# Tuning a minibinder against a universal stress protein

The target is a universal stress protein from Thermaceae.

Target sequence: MYQRILIPTDSSEPSEKAVRQGCQLARRLGASVSILYVNEPIALTPLVGSETIPHYEEWVREAKAAGEKALERAAQIAREEGVEAQTQLVEGRPVQKILEAAKGHDLIVMGSHGRGGLDRLLLGSVTTGVLHRSPVPVLVVRAV

Starting binder: MEEEAVVEKFEGIKVVEDEDGRLILALPNGDVALFNRKDYSIEEAIELFRIVRELYKEEKEKQ

Predicted complex (target, then binder):
């Protein structure tokens, strides 16, 4: 039933916990794992208005490098759990890109960005947006 | 703060349906799953949580 699991990551501790638990689940189910990093470009045009941004190319390069590092770290977590995960770096808005990727999968596993922790579950805006619109089930893993 | 409009109890799992018709399943460790009820049955959702619960038990026993 759950055979293709999508695990978005942003290199945070909650997202890395979601990778570990999602891979443990995938191993038990015999499911494949796709780990997705969404590189969100900085929306500079309407706010800055500048055509010459001397650091723009550096920012793009550093952002992609950070995303590749996040995926490498997540893939290492998957290997620790005995799973060969596929990784993908895409450009765009996180909620939109995760929902697009969900169409090829049966389950999304995401981390919580809980705050205050002791008295209520608080989700990040990406997790909330995905939960609200996802075409497939979403398992939210709470960060401890 | 949760109403328990529909509760199916498998030890430690709560099932609540929200106003949008989505199922919310909560484990004792705070994990939550959300399902669109039109697309998935309660039984399918509970089966996923049974597997997650077993993994959680195994992890606790290693400690």
């Amino acid at each position: 039933m759950y055979q293709r699991i999508l695990i978005p990551t942003d290199s945070s501790e909650p997202s890395e916990k979601a990778v570990r638990q999602g891979c443990q689940l995938a191993r038990r189910l015999g499911a494949s794992v796709s780990i997705l990093y969404v590189n969100e470009p900085i929306a500079l045009t309407p706010l800055v208005g500048s055509e010459t941004i001397p650091h723009y190319e550096e920012w793009v390069r550093e952002a992609k490098a950070a995303g590749e590092k996040a995926l490498e770290r997540a893939a290492q977590i998957a290997r620790e759990e005995g799973v060969e995960a596929q990784t993908q770096l895409v450009e765009g808005r996180p909620v939109q890109k995760i929902l697009e990727a969900a169409k090829g999968h049966d389950l999304i596993v995401m981390g919580s960005h809980g705050r205050g922790g002791l008295d209520r579950l608080l989700l990040g805006s990406v997790t909330t947006g995905v939960l609200h619109r996802s075409p497939v089930p979403v398992l939210v893993v709470r960060a401890v | 703060m949760e109403e328990e409009a529909v509760v199916e109890k498998f030890e430690g799992i709560k099932v609540v349906e929200d106003e949008d018709g989505r199922l919310i399943l909560a484990l004792p460790n705070g994990d939550v799953a959300l399902f669109n009820r039109k697309d998935y049955s309660i039984e399918e959702a509970i089966e996923l949580f049974r597997i997650v619960r077993e993994l959680y038990k195994e992890e606790k026993e290693k400690q």

All structures and binding effects here are computed, not measured.

## 1. Positions 31, 34, 49 and 54

This mutant changes the binder's aspartate 31 to glutamine, leucine 34 to isoleucine, phenylalanine 49 to arginine and glutamate 54 to alanine. Originally, Asp31 hydrogen-bonds to the backbone of target Arg142, and Leu34 touches target Leu131 while pairing backbones with Val138. Phe49 rests on target Leu139, and Glu54 grazes target Arg28.

Predicted binding is weaker, so the starting design remains the parent, the best design so far. The mutant cannot be placed reliably. Putting a charge against greasy Leu139 is one plausible cause.

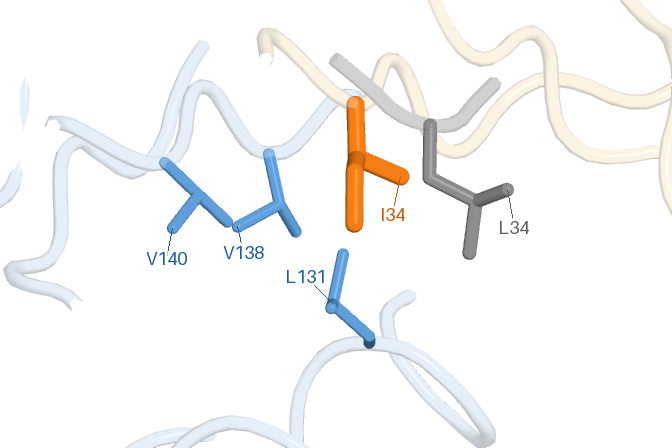
Leucine 34 to isoleucine, overlaid on the parent's pose by target Leu131, Val138 and Val140, with the old side chain gray, the new orange and the target blue. Dashes in these pictures mark polar contacts in a single prediction; only those that persist from model to model count as bonds in the text.

## 2. Positions 40, 44, 51 and 55

The substitutions are tyrosine 40 to threonine, glutamate 44 to tryptophan, isoleucine 51 to glutamine and leucine 55 to tyrosine. Tyr40 sits on target Pro137, and Glu44 skims target Met1 and Tyr2. Ile51 and Leu55 share target Leu25 and Arg28, also reaching Leu29 and Gln24 respectively.

The set is predicted to destabilize the complex. No trustworthy pose emerges, though polar glutamine may be a poor partner for the target's leucines.

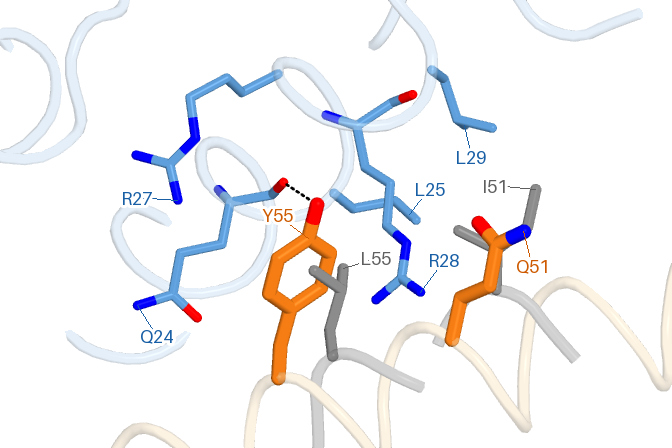
Leucine 55 to tyrosine and isoleucine 51 to glutamine, near target Gln24, Leu25, Arg28 and Leu29.

## 3. Position 32

Valine 32 to alanine trims a strand residue whose backbone pairs with target Val140.

Computed binding goes up, and this becomes the parent. Ala32 only brushes the target, while binder Ala33 takes over the Val140 pairing. Binder Asp31 now pairs backbones with target Arg142, and binder Arg22 bonds to the backbone of target Leu131, although Ala33 and Leu34 lose their earlier packing. The smaller side chain seems to let the strand slide into a better register.

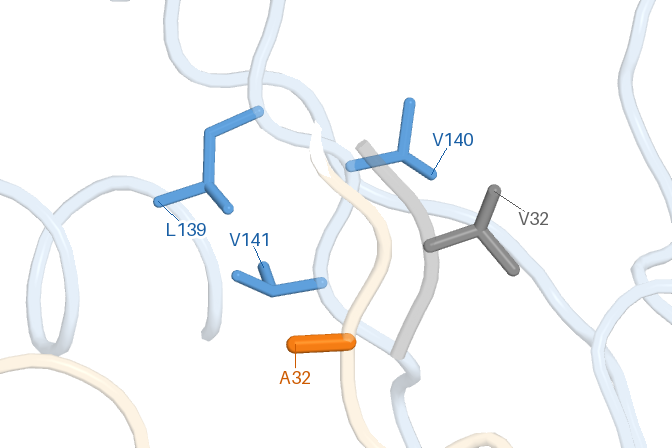
Valine 32 to alanine, overlaid in the mutant's pose by target Leu139, Val140 and Val141.

## 4. Positions 26, 28, 34 and 44

Here alanine 26 goes to isoleucine, proline 28 to alanine, leucine 34 to alanine and glutamate 44 to serine. In this parent, Leu34 lies against target Leu139. The others make glancing contact with target Leu118, Gly117, Met1 and Tyr2.

The predicted effect is negative, and the docking is uncertain. Removing leucine's hydrophobic bulk from the pairing strand is a likely cost, but it is not tested alone.

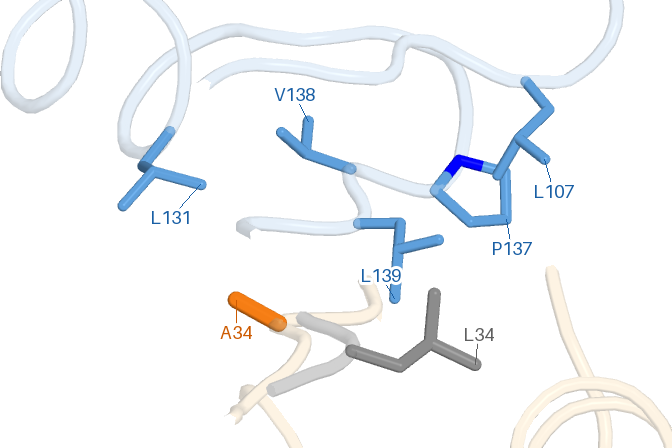
Leucine 34 to alanine, overlaid on the parent's pose near target Pro137, Val138 and Leu139.

## 5. Position 36

Asparagine 36 to isoleucine alters a strand residue that just reaches target Pro137.

This is predicted to stabilize the complex and is carried forward. Ile36 settles onto the proline, whose nonpolar ring probably prefers hydrocarbon to an amide. Binder Tyr40 gains packing and a hydrogen bond with target Tyr2, while binder Arg37 leaves target Val136.

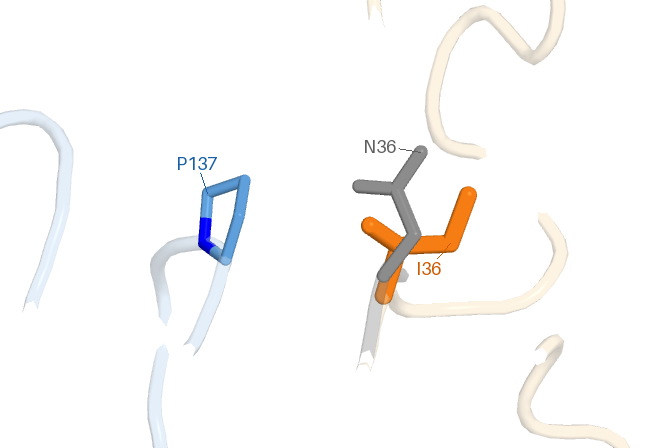
Asparagine 36 to isoleucine beside target Pro137.

## 6. Position 48

On the binder's helix, leucine 48 to phenylalanine enlarges a residue nestled among target Tyr2, Leu25 and Leu107.

Predicted binding is about the same, and the parent stays. Phe48 keeps those partners and adds target Leu29. The patch apparently accepts either hydrophobic side chain.

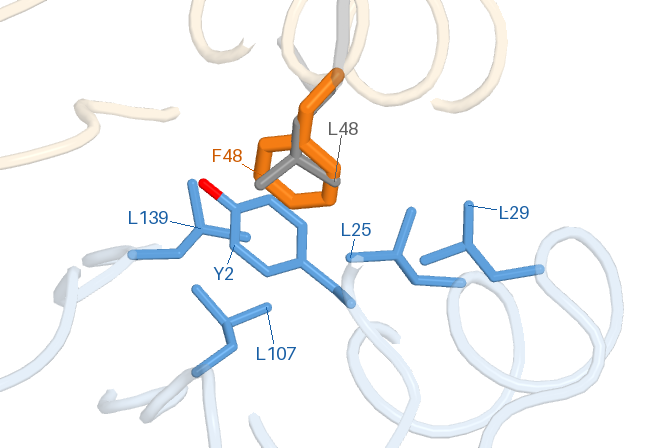
Leucine 48 to phenylalanine among target Tyr2, Leu25, Leu29, Leu107 and Leu139.

## 7. Positions 16 and 30

Valine 16 to threonine comes with glycine 30 to threonine. Val16 grazes target Leu118, and the loop backbone at Gly30 hydrogen-bonds to target Arg142.

Computed binding goes down. Neither threonine holds a lasting contact, and binder Val52 leaves target Leu139. New contacts, including a salt bridge from binder Asp31 to target Lys17, do not compensate. A beta-branched residue may distort the loop, though position 16 could also matter.

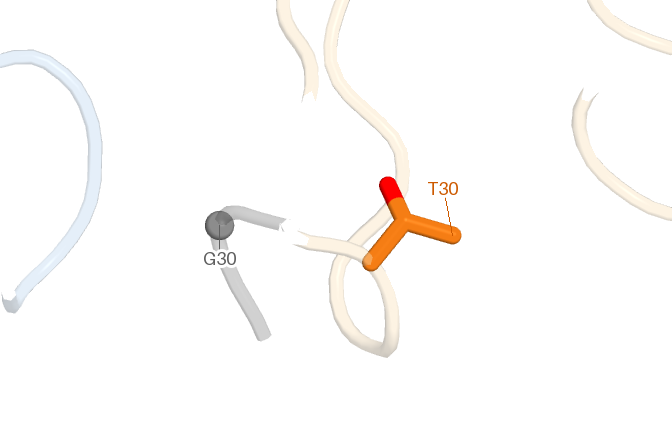
Glycine 30 to threonine, overlaid in the mutant's pose, with no target residue close enough to draw.

## 8. Position 24

Isoleucine 24 to methionine replaces a strand residue leaning on target Leu118.

The predicted effect is neutral, so isoleucine stays. Met24 only skims Leu118, suggesting that close packing here contributes little.

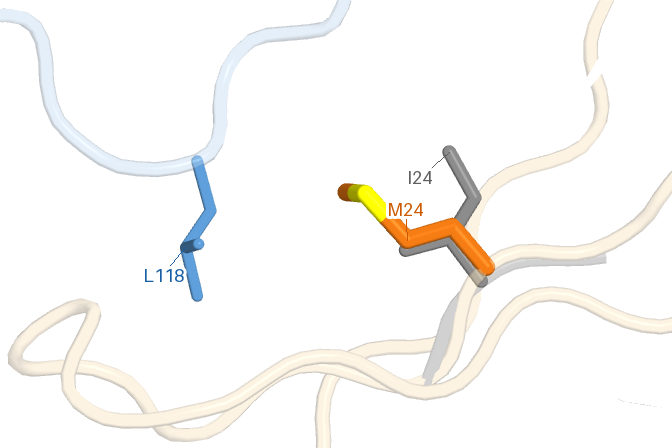
Isoleucine 24 to methionine beside target Leu118.

## 9. Position 35

This mutant takes phenylalanine 35 to isoleucine. Phe35 contacts target Leu131 and Val140 and pairs backbones with Val138.

Computed binding holds level, and the parent is retained. Ile35 loses Val140 but keeps Leu131 and the backbone bond, which may be the more important interactions.

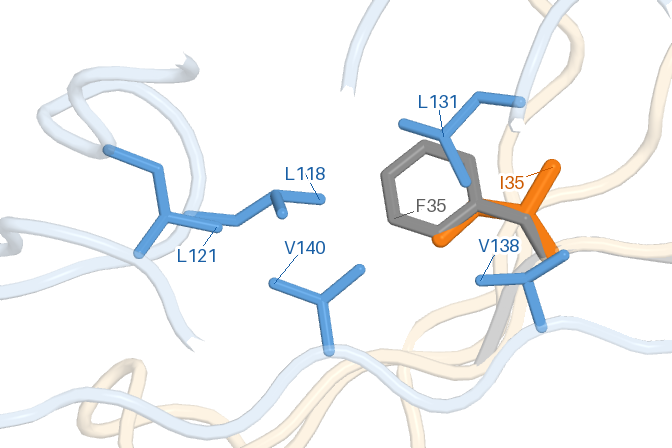
Phenylalanine 35 to isoleucine near target Leu131, Val138 and Val140.

## 10. Positions 30 and 54

Glycine 30 to lysine is paired with glutamate 54 to serine. Gly30 bonds through its backbone to target Arg142, and Glu54 lightly touches target Arg28.

Predicted binding is essentially unchanged, and neither is kept. Lys30 trades Arg142 for packing on target Asp119, and Ser54 hydrogen-bonds to Arg28. Gains and losses may cancel, but glycine does not appear essential.

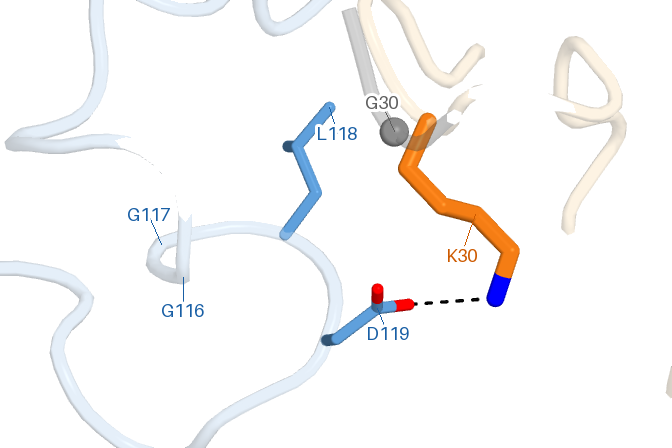
Glycine 30 to lysine by target Gly116, Gly117, Leu118 and Asp119.

## 11. Position 44

Glutamate 44 to aspartate shortens a helix residue resting on target Met1.

Computed binding hardly moves, leaving the parent in place. Asp44 makes a backbone hydrogen bond with target Tyr2 instead, while binder Leu55 loses target Gln24. It looks like an even exchange.

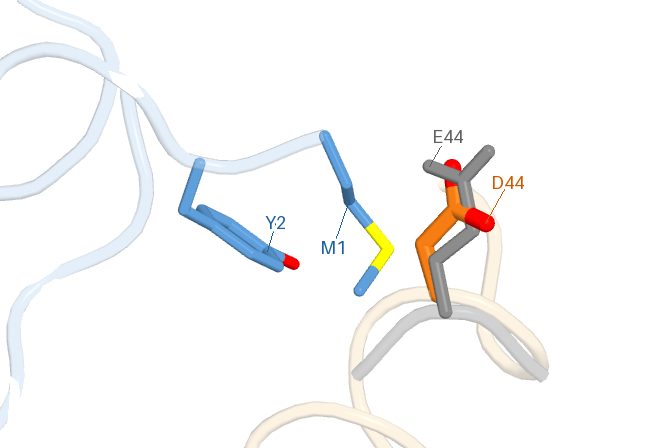
Glutamate 44 to aspartate beside target Met1 and Tyr2.

## 12. Positions 48 and 55

Leucine 48 to phenylalanine now joins leucine 55 to tyrosine. Leu48 touches target Tyr2, Leu25 and Leu107, and Leu55 touches target Gln24 and Leu25.

Predicted binding is stronger, and both enter the parent. Tyr55 spreads over target Gln21, Gln24, Leu25 and Arg28 and hydrogen-bonds to Gln24. Binder Phe48 and Ile51 shift from target Leu25 to Leu29.

Since Phe48 alone is neutral, the tyrosine probably drives the gain, perhaps with its help. A ring with a polar tip suits this mixed surface. Mutant 2 also has Tyr55, but with different companions and an earlier parent.

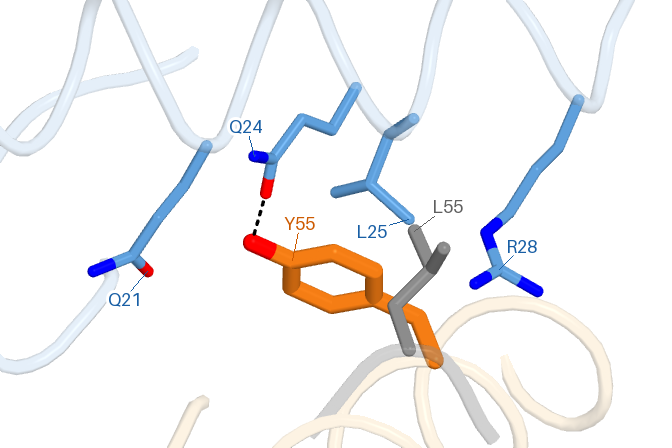
Leucine 55 to tyrosine against target Gln21, Gln24, Leu25 and Arg28.

## 13. Positions 1, 15, 37 and 59

The binder's methionine 1 goes to serine, valine 15 to isoleucine, arginine 37 to lysine and glutamate 59 to leucine. The first two have no regular target partner. Arg37 brushes target Ser134 and Pro135, and Glu59 brushes target Gln24.

The predicted effect is positive, and all four are kept. Lys37 and Leu59 merely graze target Ser134 and Gln21 respectively, which explains little. Elsewhere, binder Glu47, Phe48 and Ile51 close on target Met1, while binder Arg22 loses its bond to target His132. The benefit may be indirect and cannot be assigned to one substitution.

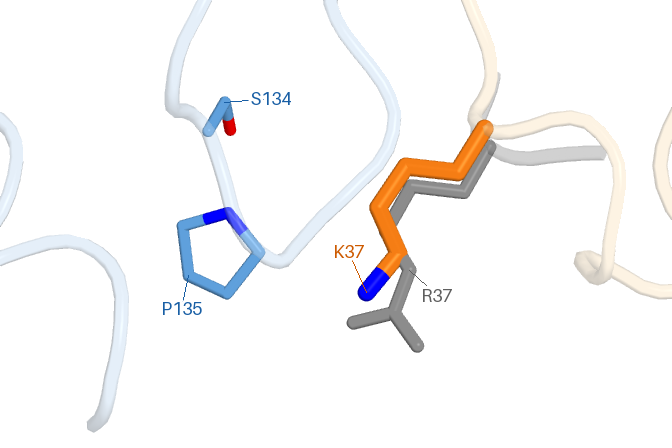
Arginine 37 to lysine near target Ser134 and Pro135.

## 14. Position 56

Tyrosine 56 to phenylalanine removes the hydroxyl from a helix residue that touches and hydrogen-bonds to target Gln21.

Predicted binding is comparable, so tyrosine stays. Phe56 still touches Gln21 and adds target Val141, perhaps offsetting the lost bond. Binder Phe48 and Ile51 release target Met1, while binder Arg22 regains target His132.

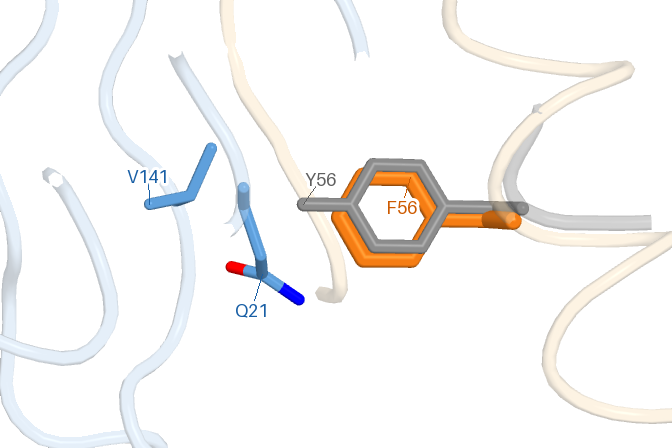
Tyrosine 56 to phenylalanine by target Gln21 and Val141.

## 15. Positions 49 and 62

Phenylalanine 49 to methionine accompanies lysine 62 to alanine, both in the helix. Phe49 lies on target Leu139, whereas Lys62 has no persistent contact.

The pair is predicted to stabilize the complex and is carried forward. Met49 scarcely reaches Leu139, but binder Ala32 now packs against target Val141, and binder Arg22 bonds to the backbones of target His132 and Ser134. Binder Ile51 loses target Met1. A flexible methionine might let the strand seat better, though Ala62, which favors helices, could contribute.

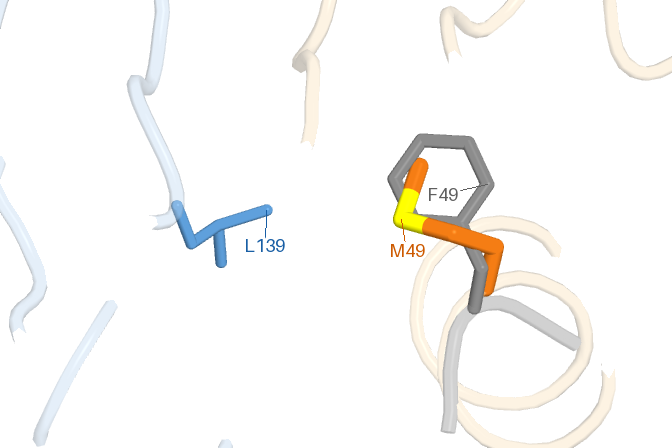
Phenylalanine 49 to methionine beside target Leu139.

## 16. Position 2

Glutamate 2 to histidine changes a binder loop residue with no stable target contact.

Computed binding stays about level, and the parent stands. His2 finds no partner either, which probably explains it.

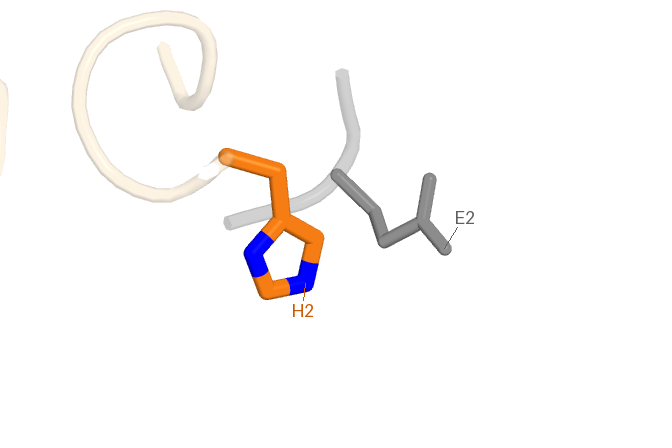
Glutamate 2 to histidine, overlaid in the mutant's pose, with no target residue close enough to draw.

## 17. Positions 4 and 40

This mutant combines glutamate 4 to tyrosine and tyrosine 40 to serine, both in loops. Glu4 has no consistent partner, while Tyr40 hydrogen-bonds to target Tyr2 and packs against it and Pro137.

The predicted effect is negligible, and neither is adopted. Neither new residue engages the target. Fresh hydrogen bonds from binder Asn29 to target Arg142 and binder Glu44 to target Met1 may cover the loss.

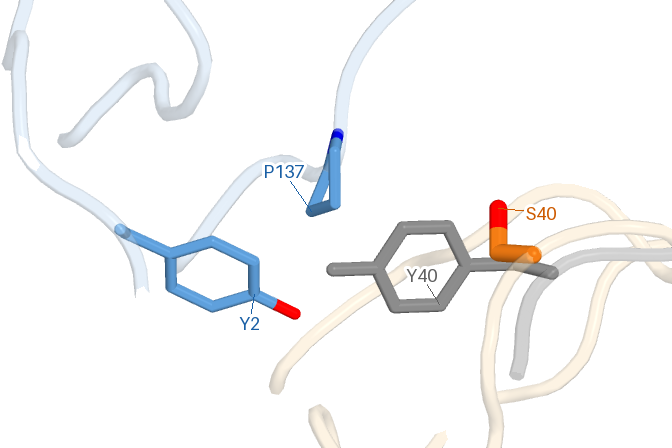
Tyrosine 40 to serine near target Tyr2 and Pro137.

## 18. Positions 27 and 55

Leucine 27 to phenylalanine comes with tyrosine 55 to glutamate. Loop residue Leu27 makes no lasting contact, while Tyr55 covers target Gln21, Gln24, Leu25 and Arg28.

Predicted binding is weaker. Phe27 stays unengaged. Glu55 keeps Leu25 and forms a salt bridge with Arg28 but loses both glutamines, and binder Ala32 and Leu34 lose target Val141 and Pro137 respectively. A charge pair seemingly cannot replace the ring's broad coverage, although Phe27 may share responsibility.

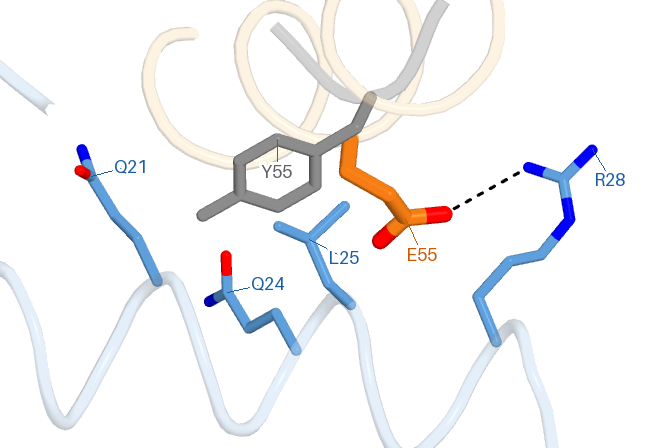
Tyrosine 55 to glutamate against target Gln21, Gln24, Leu25 and Arg28.

## What the target wants

Mutant 15 is the best overall and includes the substitutions of mutants 3, 5, 12 and 13. Its predicted binding is far stronger than the starting design's, and its interface is modelled with confidence.

Final binder: SEEEAVVEKFEGIKIVEDEDGRLILALPNGDAALFIKKDYSIEEAIEFMRIVREYYKELKEAQ

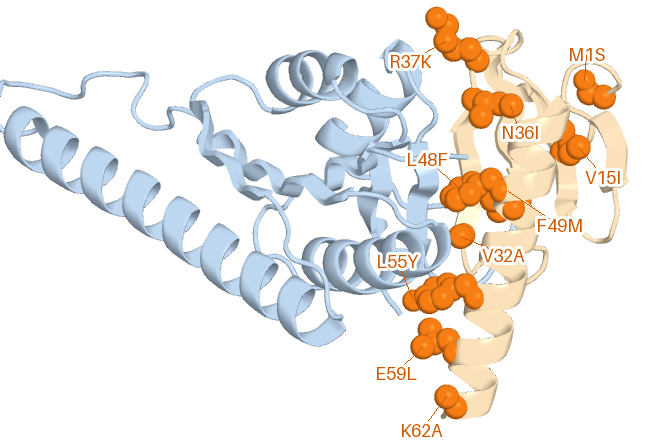
The final complex, with the target pale blue, the binder pale orange and side chains that differ from the start as orange spheres.

The predictions favor a binder that pairs backbones with target Arg142, Val140 and Val138 through positions 31, 33 and 35. That strand does best with a small residue at 32 and hydrophobic ones at 34 to 36, covering target Leu131, Pro137 and Leu139. Alongside it, binder Arg22 bonds to the backbone of target Leu131, His132 and Ser134.

On the binder's helix, they favor nonpolar residues at 48, 51 and 52 against target Tyr2, Leu29, Leu107 and Leu139, and tyrosine at 55, near the salt bridge from binder Glu58 to target Arg28. Methionine is accommodated at 49, and binder positions 2, 24, 40, 44 and 56 show some latitude.

They argue against threonine at 30, alanine at 34, arginine at 49, glutamine at 51 and glutamate at 55, with the caution that each appears only in combination with other substitutions.